Nanobody design against a KANL3/Tex30 alpha/beta hydrolase-like protein

The target is a KANL3/Tex30 alpha/beta hydrolase-like domain-containing protein from a Dehalococcoidia bacterium; the sequence used may be one domain of it. The site combines beta strands with neighboring helices, chiefly the C-terminal one.

Target sequence: MFLKPTVSRAEGLVIGGKSMGGRIASMVAEEAGVAGVVCFGYPFHPPGKPDRLRTAHLEPIRTPVLILQGERDPFGRREEVAGYGLSEQVRLHWLVDGDHGLKPRKASGRTEAENLAEAVGEAARFVFEVTGG

Starting nanobody (VHH, 122 residues): QVQLVESGGGVVQAGGSLRLSCAASGSLADADVIAWYRQAPGNVRRLVAAIYSRYGIENYEDSVRGRFTISRDNAENTVSLQMNSLKPEDTAIYYCNVFDMDLDFLIVKLSWGQGTQVTVSS

Folding the sequences together gives this model.
């Protein structure tokens, strides 16, 4: 069967960022044809305004998205996000006791460096997963 | 964009050792993630070992832990994989890759070179 020529997507490209940068990346991902998106601290809603969700495009999204989220992130706490209707392509990885910068409190027994290392490690695995063969 | 060339592969008896090398066209000093992968016949490419440079963490696939050592030489601008106590199941094409992990603005495109063949005979 002869296939029509198509415009190449951005195969092997992963985009992302912190907070709003990660959200913007997730919003353009399907049009850009990227292999995946990584968000460090997704801003699900403004702090104190849990009804102003920024998840509409994440409900039908078919592009793999990794969200590295602190459990105590005021933009979207672990218990809040559990109730969202996110696409199965959206994967949450929770950093213990982390705030919006993934920074835990001293009493948690975790350090900021440990949370960041865990987040970078998970992001790196995701990059390899969605761009590898 | 950094170009990477893998070398050091070959045929070795089970129990033997090989040292793979990865030469980069650009500086490795600032790379956040440096990794070796392998692809066995009929399988997908899988992570073998990685350095997460910013945090000084090395990670290894369970099947190679204690046998393989990843290292970086910034002066020679290379990354290496020392493979000891080789087993037939280590037979694969080995690849390296590197990228930055800028948490504020991430853009990563990985491309794969030809790799270097490692064949471990019984």
């Amino acid at each position: 069967m002869f296939l029509k020529p198509t415009v190449s997507r951005a195969e092997g490209l992963v985009i992302g960022g912190k907070s709003m940068g990660g959200r913007i990346a997730s919003m353009v991902a399907e049009e850009a044809g990227v292999a995946g998106v990584v968000c460090f601290g997704y801003p699900f809603h403004p702090p104190g305004k849990p009804d102003r969700l920024r998840t509409a495009h994440l409900e039908p999204i078919r592009t793999p998205v990794l969200i590295l989220q602190g459990e105590r992130d005021p933009f979207g706490r672990r218990e809040e996000v559990a109730g969202y209707g996110l696409s199965e392509q959206v994967r949450l990885h929770w950093l213990v006791d982390g705030d919006h910068g993934l920074k835990p409190r001293k009493a948690s027994g975790r350090t900021e460096a440990e949370n960041l290392a865990e987040a970078v490690g998970e992001a790196a695995r995701f990059v390899f997963e969605v761009t590898g063969g | 964009q950094v170009q990477l060339v893998e070398s050091g592969g070959g045929v070795v008896q089970a129990g033997g050792s090989l040292r793979l090398s990865c030469a980069a066209s650009g500086s490795l000093a600032d790379a956040d993630v440096i990794a070796w992968y392998r692809q066995a016949p009929g399988n997908v490419r899988r992570l073998v070992a990685a350095i997460y440079s910013r945090y000084g963490i090395e990670n290894y696939e369970d099947s190679v832990r204690g046998r393989f050592t990843i290292s970086r030489d910034n002066a020679e601008n290379t990354v290496s994989l020392q493979m000891n106590s080789l087993k037939p199941e280590d037979t694969a094409i080995y690849y390296c890759n590197v990228f930055d992990m800028d948490l504020d603005f991430l853009i990563v495109k990985l491309s794969w070179g030809q790799g270097t063949q490692v064949t471990v005979s019984s």

All structures and outcomes described here are computed predictions, not laboratory measurements. Residues are numbered sequentially along each chain, not by an antibody scheme. Each variant makes replacements in the binder and is compared with the reference, the best design so far.

1. The replacement p.Leu103Val shortens a CDR3 residue that rests on target Phe40 and shares a backbone hydrogen bond with target Lys18. The variant scores level with the starting design, which remains the reference. Valine keeps both interactions, suggesting that a smaller hydrophobic group suffices in this pose.

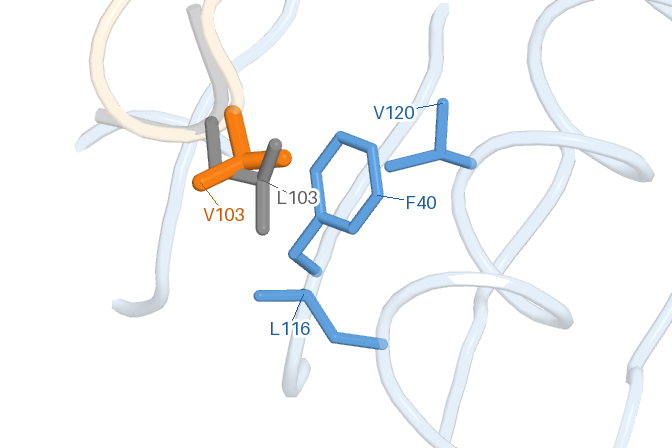
The site of p.Leu103Val, with the old side chain gray, the new one orange, and target Phe40, Leu116 and Val120 blue. Dashes in these pictures mark polar contacts in a single prediction; some don't hold up in repeat predictions, and the text doesn't count them.

2. In CDR3, p.Ile107Phe alters a residue that only grazes target Leu13 and Val14. The prediction is essentially unchanged, and isoleucine stays. The ring lies against target Leu13 and Ile15, but this extra contact apparently adds little.

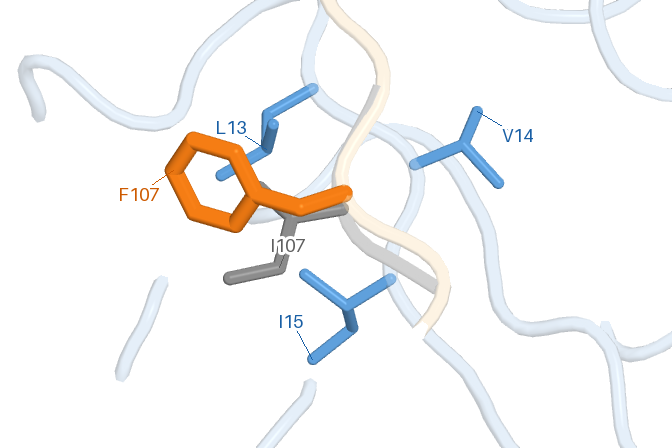
The replacement p.Ile107Phe beside target Leu13, Val14 and Ile15.

3. This variant combines p.Ala35Phe in CDR1 with p.Leu106Gln in CDR3. Ala35 touches target Phe128, while Leu106 contacts target Gly16 and Val38 and hydrogen-bonds to Gly16 through the backbone. The calculation strongly disfavors the pair, and both are dropped. The binder cannot be placed reliably; crowding near Phe128 or a polar amide in nonpolar surroundings could be responsible.

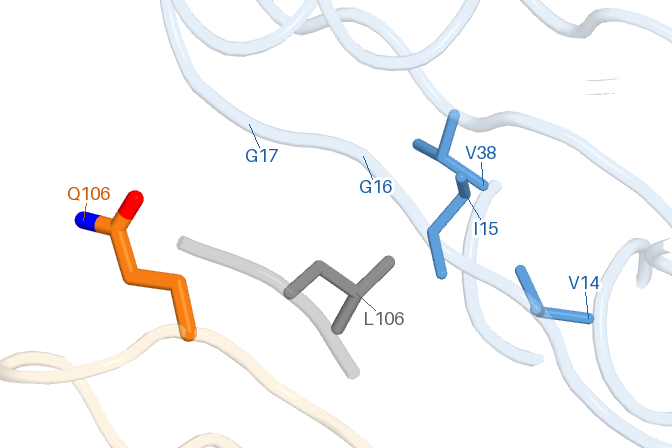
The replacement p.Leu106Gln overlaid on the reference pose, with target Val14, Ile15, Gly16, Gly17 and Val38.

4. With p.Leu103Tyr, a phenol ring replaces the leucine lying on target Phe40. The variant scores below the reference and is set aside. Tyrosine keeps the backbone bond and touches target Lys18, Phe40 and Leu116, so lost contacts do not explain the result. Its hydroxyl may be costly to bury.

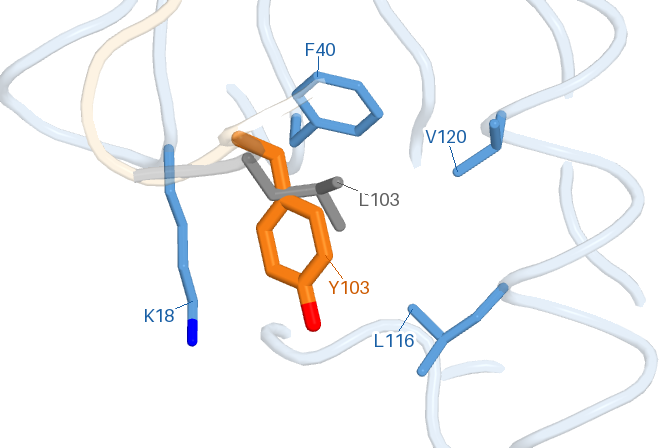
The replacement p.Leu103Tyr with target Lys18, Phe40, Leu116 and Val120.

5. The replacement p.Val108Tyr enlarges a CDR3 residue that pairs with the backbone of target Val14 and touches target Val127. It is expected to reduce affinity sharply, so valine stays. No dependable binding arrangement emerges, perhaps because tyrosine is too large to fit between strand and helix.

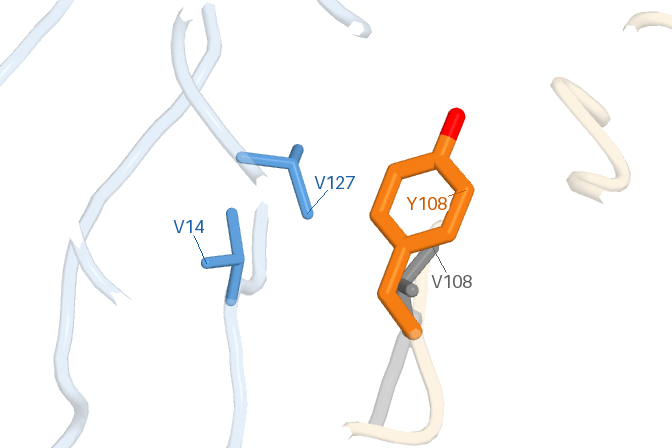
The replacement p.Val108Tyr with target Val14 and Val127.

6. In CDR1, p.Val33Arg puts a long, positively charged side chain where valine meets target Ala124 and Phe128. The variant comes out far ahead in the prediction and becomes the reference. Arg33 keeps only the Ala124 contact, and the binder shifts. In CDR2, Tyr52 and Ile57 gain target Ala117 and Tyr55 gains target Ala113, while binder Met101 leaves target Val120, Ala123 and Ala124. No salt bridge appears, so the benefit may come from seating CDR2 more fully on the helix.

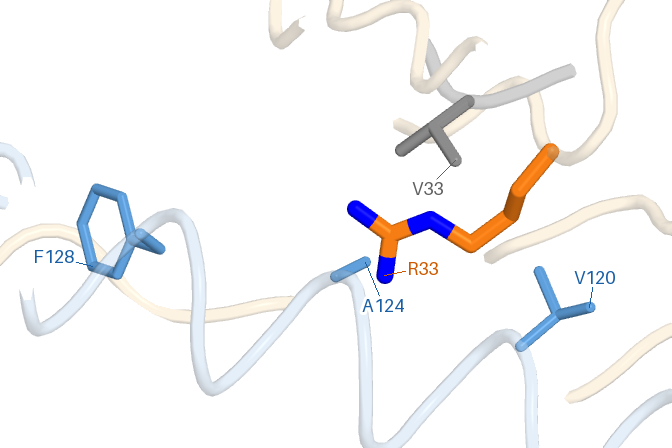
The replacement p.Val33Arg with target Val120, Ala124 and Phe128.

7. The replacement p.Leu106Asn introduces a short amide where leucine now makes only its backbone bond to target Gly16. It scores far below the reference and is discarded. The modelled complex becomes uncertain. A likely reason is that asparagine gives up water without finding polar partners for its side chain.

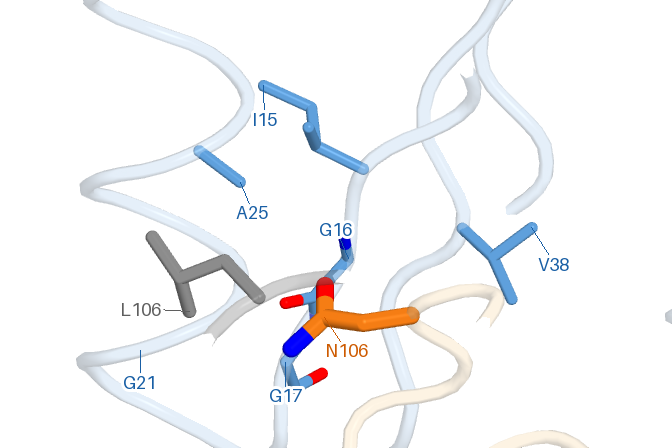
The replacement p.Leu106Asn overlaid on the reference pose, with target Ile15, Gly16, Gly17, Gly21, Ala25 and Val38.

8. At the same position, p.Leu106Met gives the residue bonded to target Gly16 a longer, unbranched side chain. This is expected to enhance affinity and is carried forward. Methionine preserves the bond and reaches target Ile24 and Ala25, while binder Leu103 gains contact with target Gly16 and Phe40. A flexible nonpolar chain probably reaches helix surface that leucine misses.

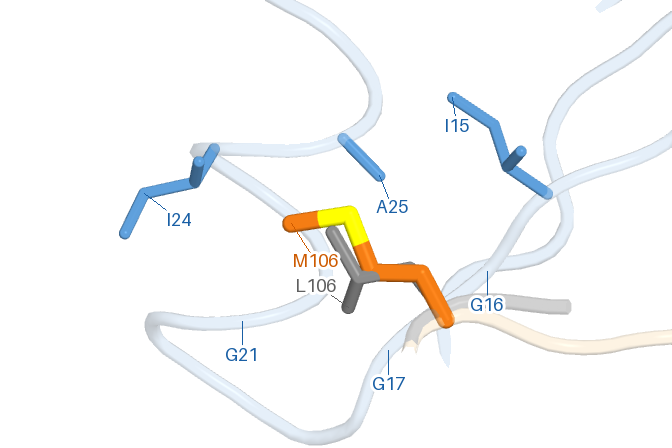
The replacement p.Leu106Met with target Ile15, Gly16, Gly17, Gly21, Ile24 and Ala25.

9. Two side chains shrink in p.Tyr55Val and p.Leu103Ala. Tyr55 covers target Ala113, Leu116, Ala117 and Val120; Leu103 lies against target Gly16, Gly17, Lys18 and Phe40. The pair comes out far behind in the prediction, and neither is kept. Val55 holds only Ala113 and Leu116, Ala103 has no lasting contact, and binder Arg33 and Tyr52 lose target Ala124 and Gly121, respectively. Reduced hydrophobic coverage is the likely cause, though each replacement's share is unknown.

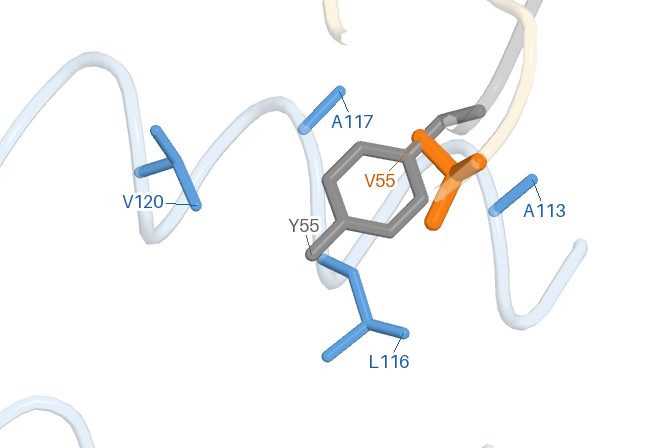
The replacement p.Tyr55Val with target Ala113, Leu116, Ala117 and Val120.

10. Here p.Ser53Pro accompanies p.Leu103Phe. Ser53, in CDR2, makes no persistent target contact, whereas Leu103 touches target Gly16, Gly17, Lys18 and Phe40. The calculation favors this variant, and both replacements enter the reference. Phe103 meets the same residues, Pro53 stays off the target, and binder Met101 regains target Val120. The flat ring may cover the glycines better, or proline may stiffen CDR2; the effects are not separated.

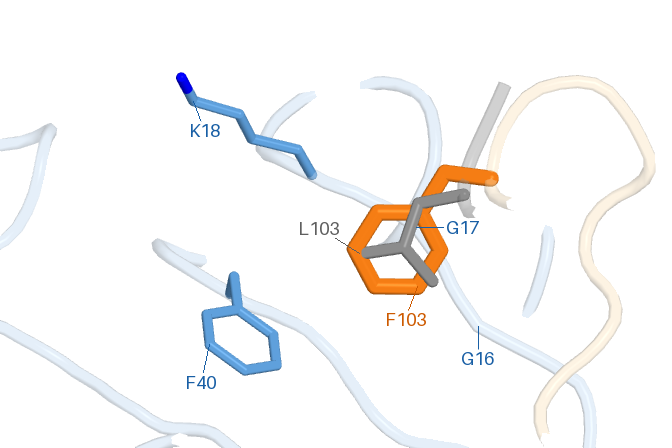
The replacement p.Leu103Phe with target Gly16, Gly17, Lys18 and Phe40.

11. This variant pairs p.Ile34Leu, at a CDR1 position with no regular target partner, with p.Val108Ile, where valine touches target Val14 and Ile15. It scores about even with the reference and is not adopted. Leu34 remains uninvolved, while Ile108 keeps the backbone bond to Val14 and adds target Gly16 and Val38. There seems to be room for the extra carbon, without evident reward.

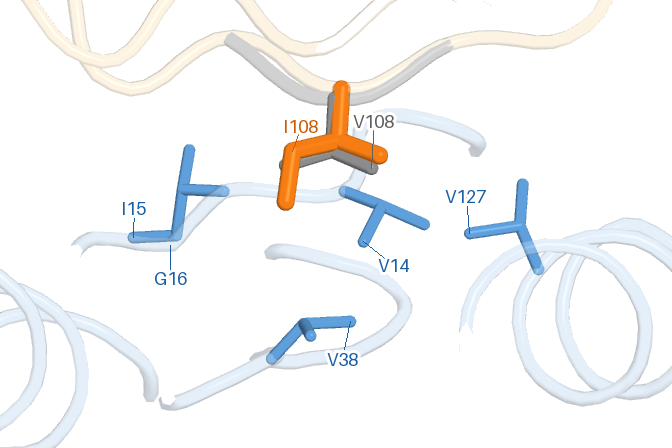
The replacement p.Val108Ile with target Val14, Ile15, Gly16, Val38 and Val127.

12. The replacements p.Tyr52Met and p.Met106Ser come together. Tyr52 rests on target Ala117, Val120 and Gly121, and Met106 on target Ala25. The combination is expected to reduce affinity, so the reference stands. Met52 loses Gly121, and Ser106 loses Ala25 while retaining the backbone bond to target Gly16. Either loss of nonpolar contact could account for the decline.

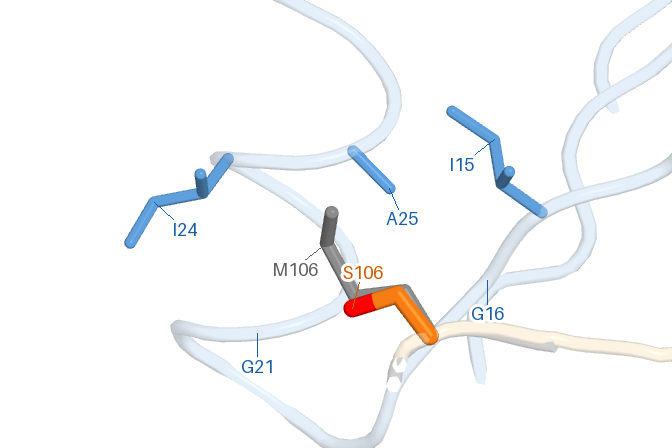
The replacement p.Met106Ser with target Ile15, Gly16, Gly21, Ile24 and Ala25.

13. In CDR2, p.Glu58Ile removes a negative charge from a residue with no sustained target contact. The calculation shows no real preference, and glutamate stays. Isoleucine does not engage the target either, which probably explains the indifference.

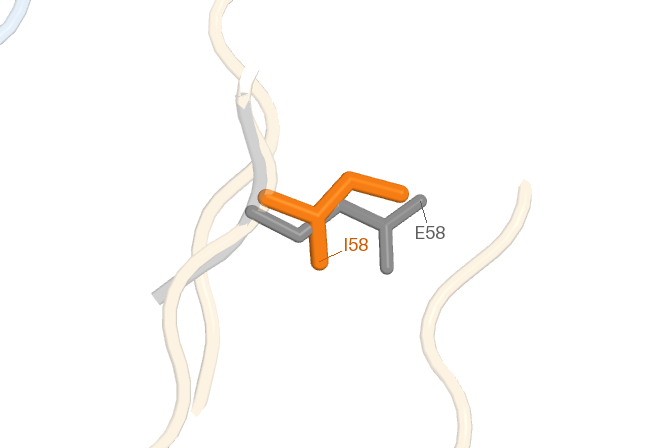
The replacement p.Glu58Ile, with no target residue near enough to draw.

14. Two CDR2 tyrosines change in p.Tyr52Trp and p.Tyr55Met. Tyr52 contacts target Ala117, Val120 and Gly121, and Tyr55 contacts target Ala113, Leu116 and Ala117. The variant comes out behind in the prediction and is dropped. Met55 keeps the same partners, while Trp52 hydrogen-bonds to the Ala117 backbone but loses Gly121. Binder Arg33 and Met101 also lose target Ala124 and Val120, respectively. The pair may loosen the fit along the helix more than the new bond can offset.

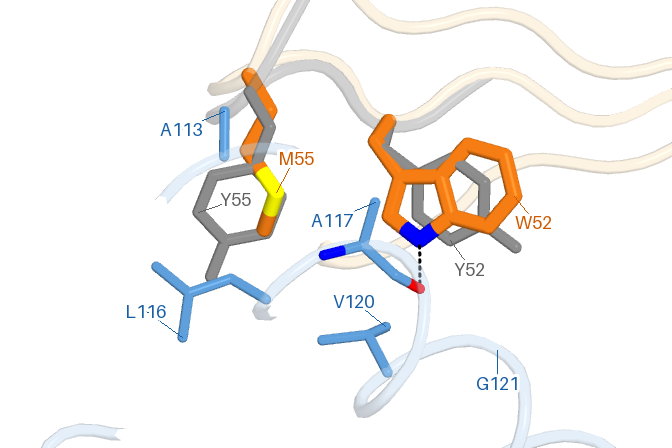
The replacements p.Tyr52Trp and p.Tyr55Met with target Ala113, Leu116, Ala117, Val120 and Gly121.

15. On its own, p.Val108Ile extends the valine that touches target Val14 and Ile15. Predicted affinity hardly moves, and the reference is retained. Isoleucine preserves those contacts and the backbone bond and adds target Val38, suggesting that either branched side chain suits this position.

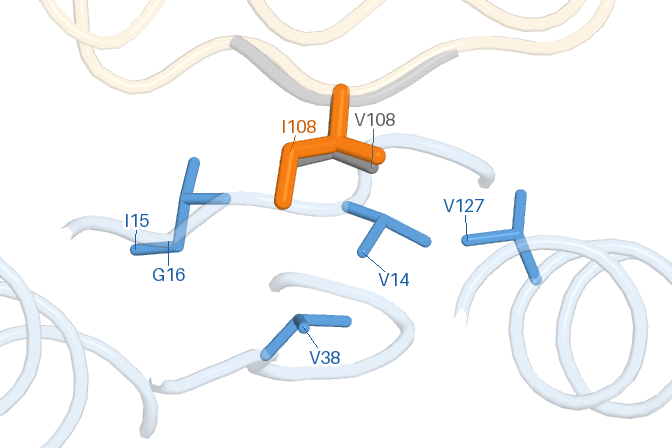
The single replacement p.Val108Ile with target Val14, Ile15, Gly16, Val38 and Val127.

The best design overall is variant 10, carrying p.Val33Arg, p.Ser53Pro, p.Leu103Phe and p.Leu106Met. It scores far above the starting nanobody, and its interface is predicted with confidence.

Final sequence: QVQLVESGGGVVQAGGSLRLSCAASGSLADADRIAWYRQAPGNVRRLVAAIYPRYGIENYEDSVRGRFTISRDNAENTVSLQMNSLKPEDTAIYYCNVFDMDFDFMIVKLSWGQGTQVTVSS

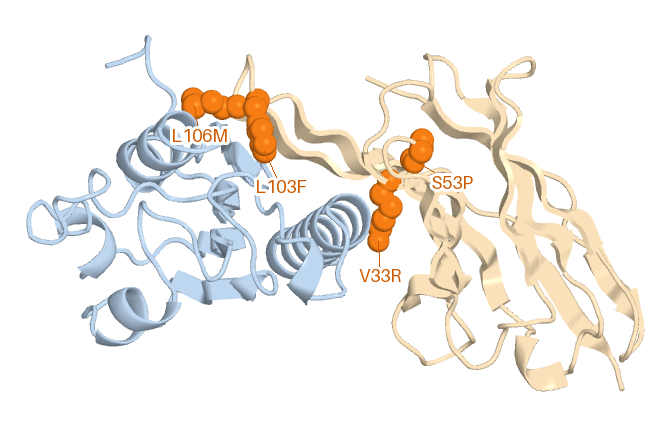
The final complex, with the target pale blue, the binder pale orange and side chains that differ from the start as orange spheres.

The predictions favor a largely hydrophobic interface in which CDR3 pairs with a target strand, through backbone bonds from binder positions 106 and 108 to target Gly16 and Val14. Position 106 does best with long, nonpolar methionine, and 108 with valine or isoleucine. Position 103 suits a hydrophobic group against target Phe40, with phenylalanine favored when accompanied by Pro53.

Along the target's C-terminal helix, the calculation favors binder Arg33 and tyrosines at 52 and 55. Binder Ile57, Phe99 and Met101 also line this helix, and binder Tyr37, Arg45, Leu110 and Trp112 surround target Phe128, though none of these is varied. The predictions argue against asparagine at 106 and tyrosine at 103 or 108. Other polar residues at 106, and shrinking 55 and 103 together, also look unfavorable, on the evidence of paired replacements. Added contacts alone, as at 107 and 108, do not ensure better predicted affinity.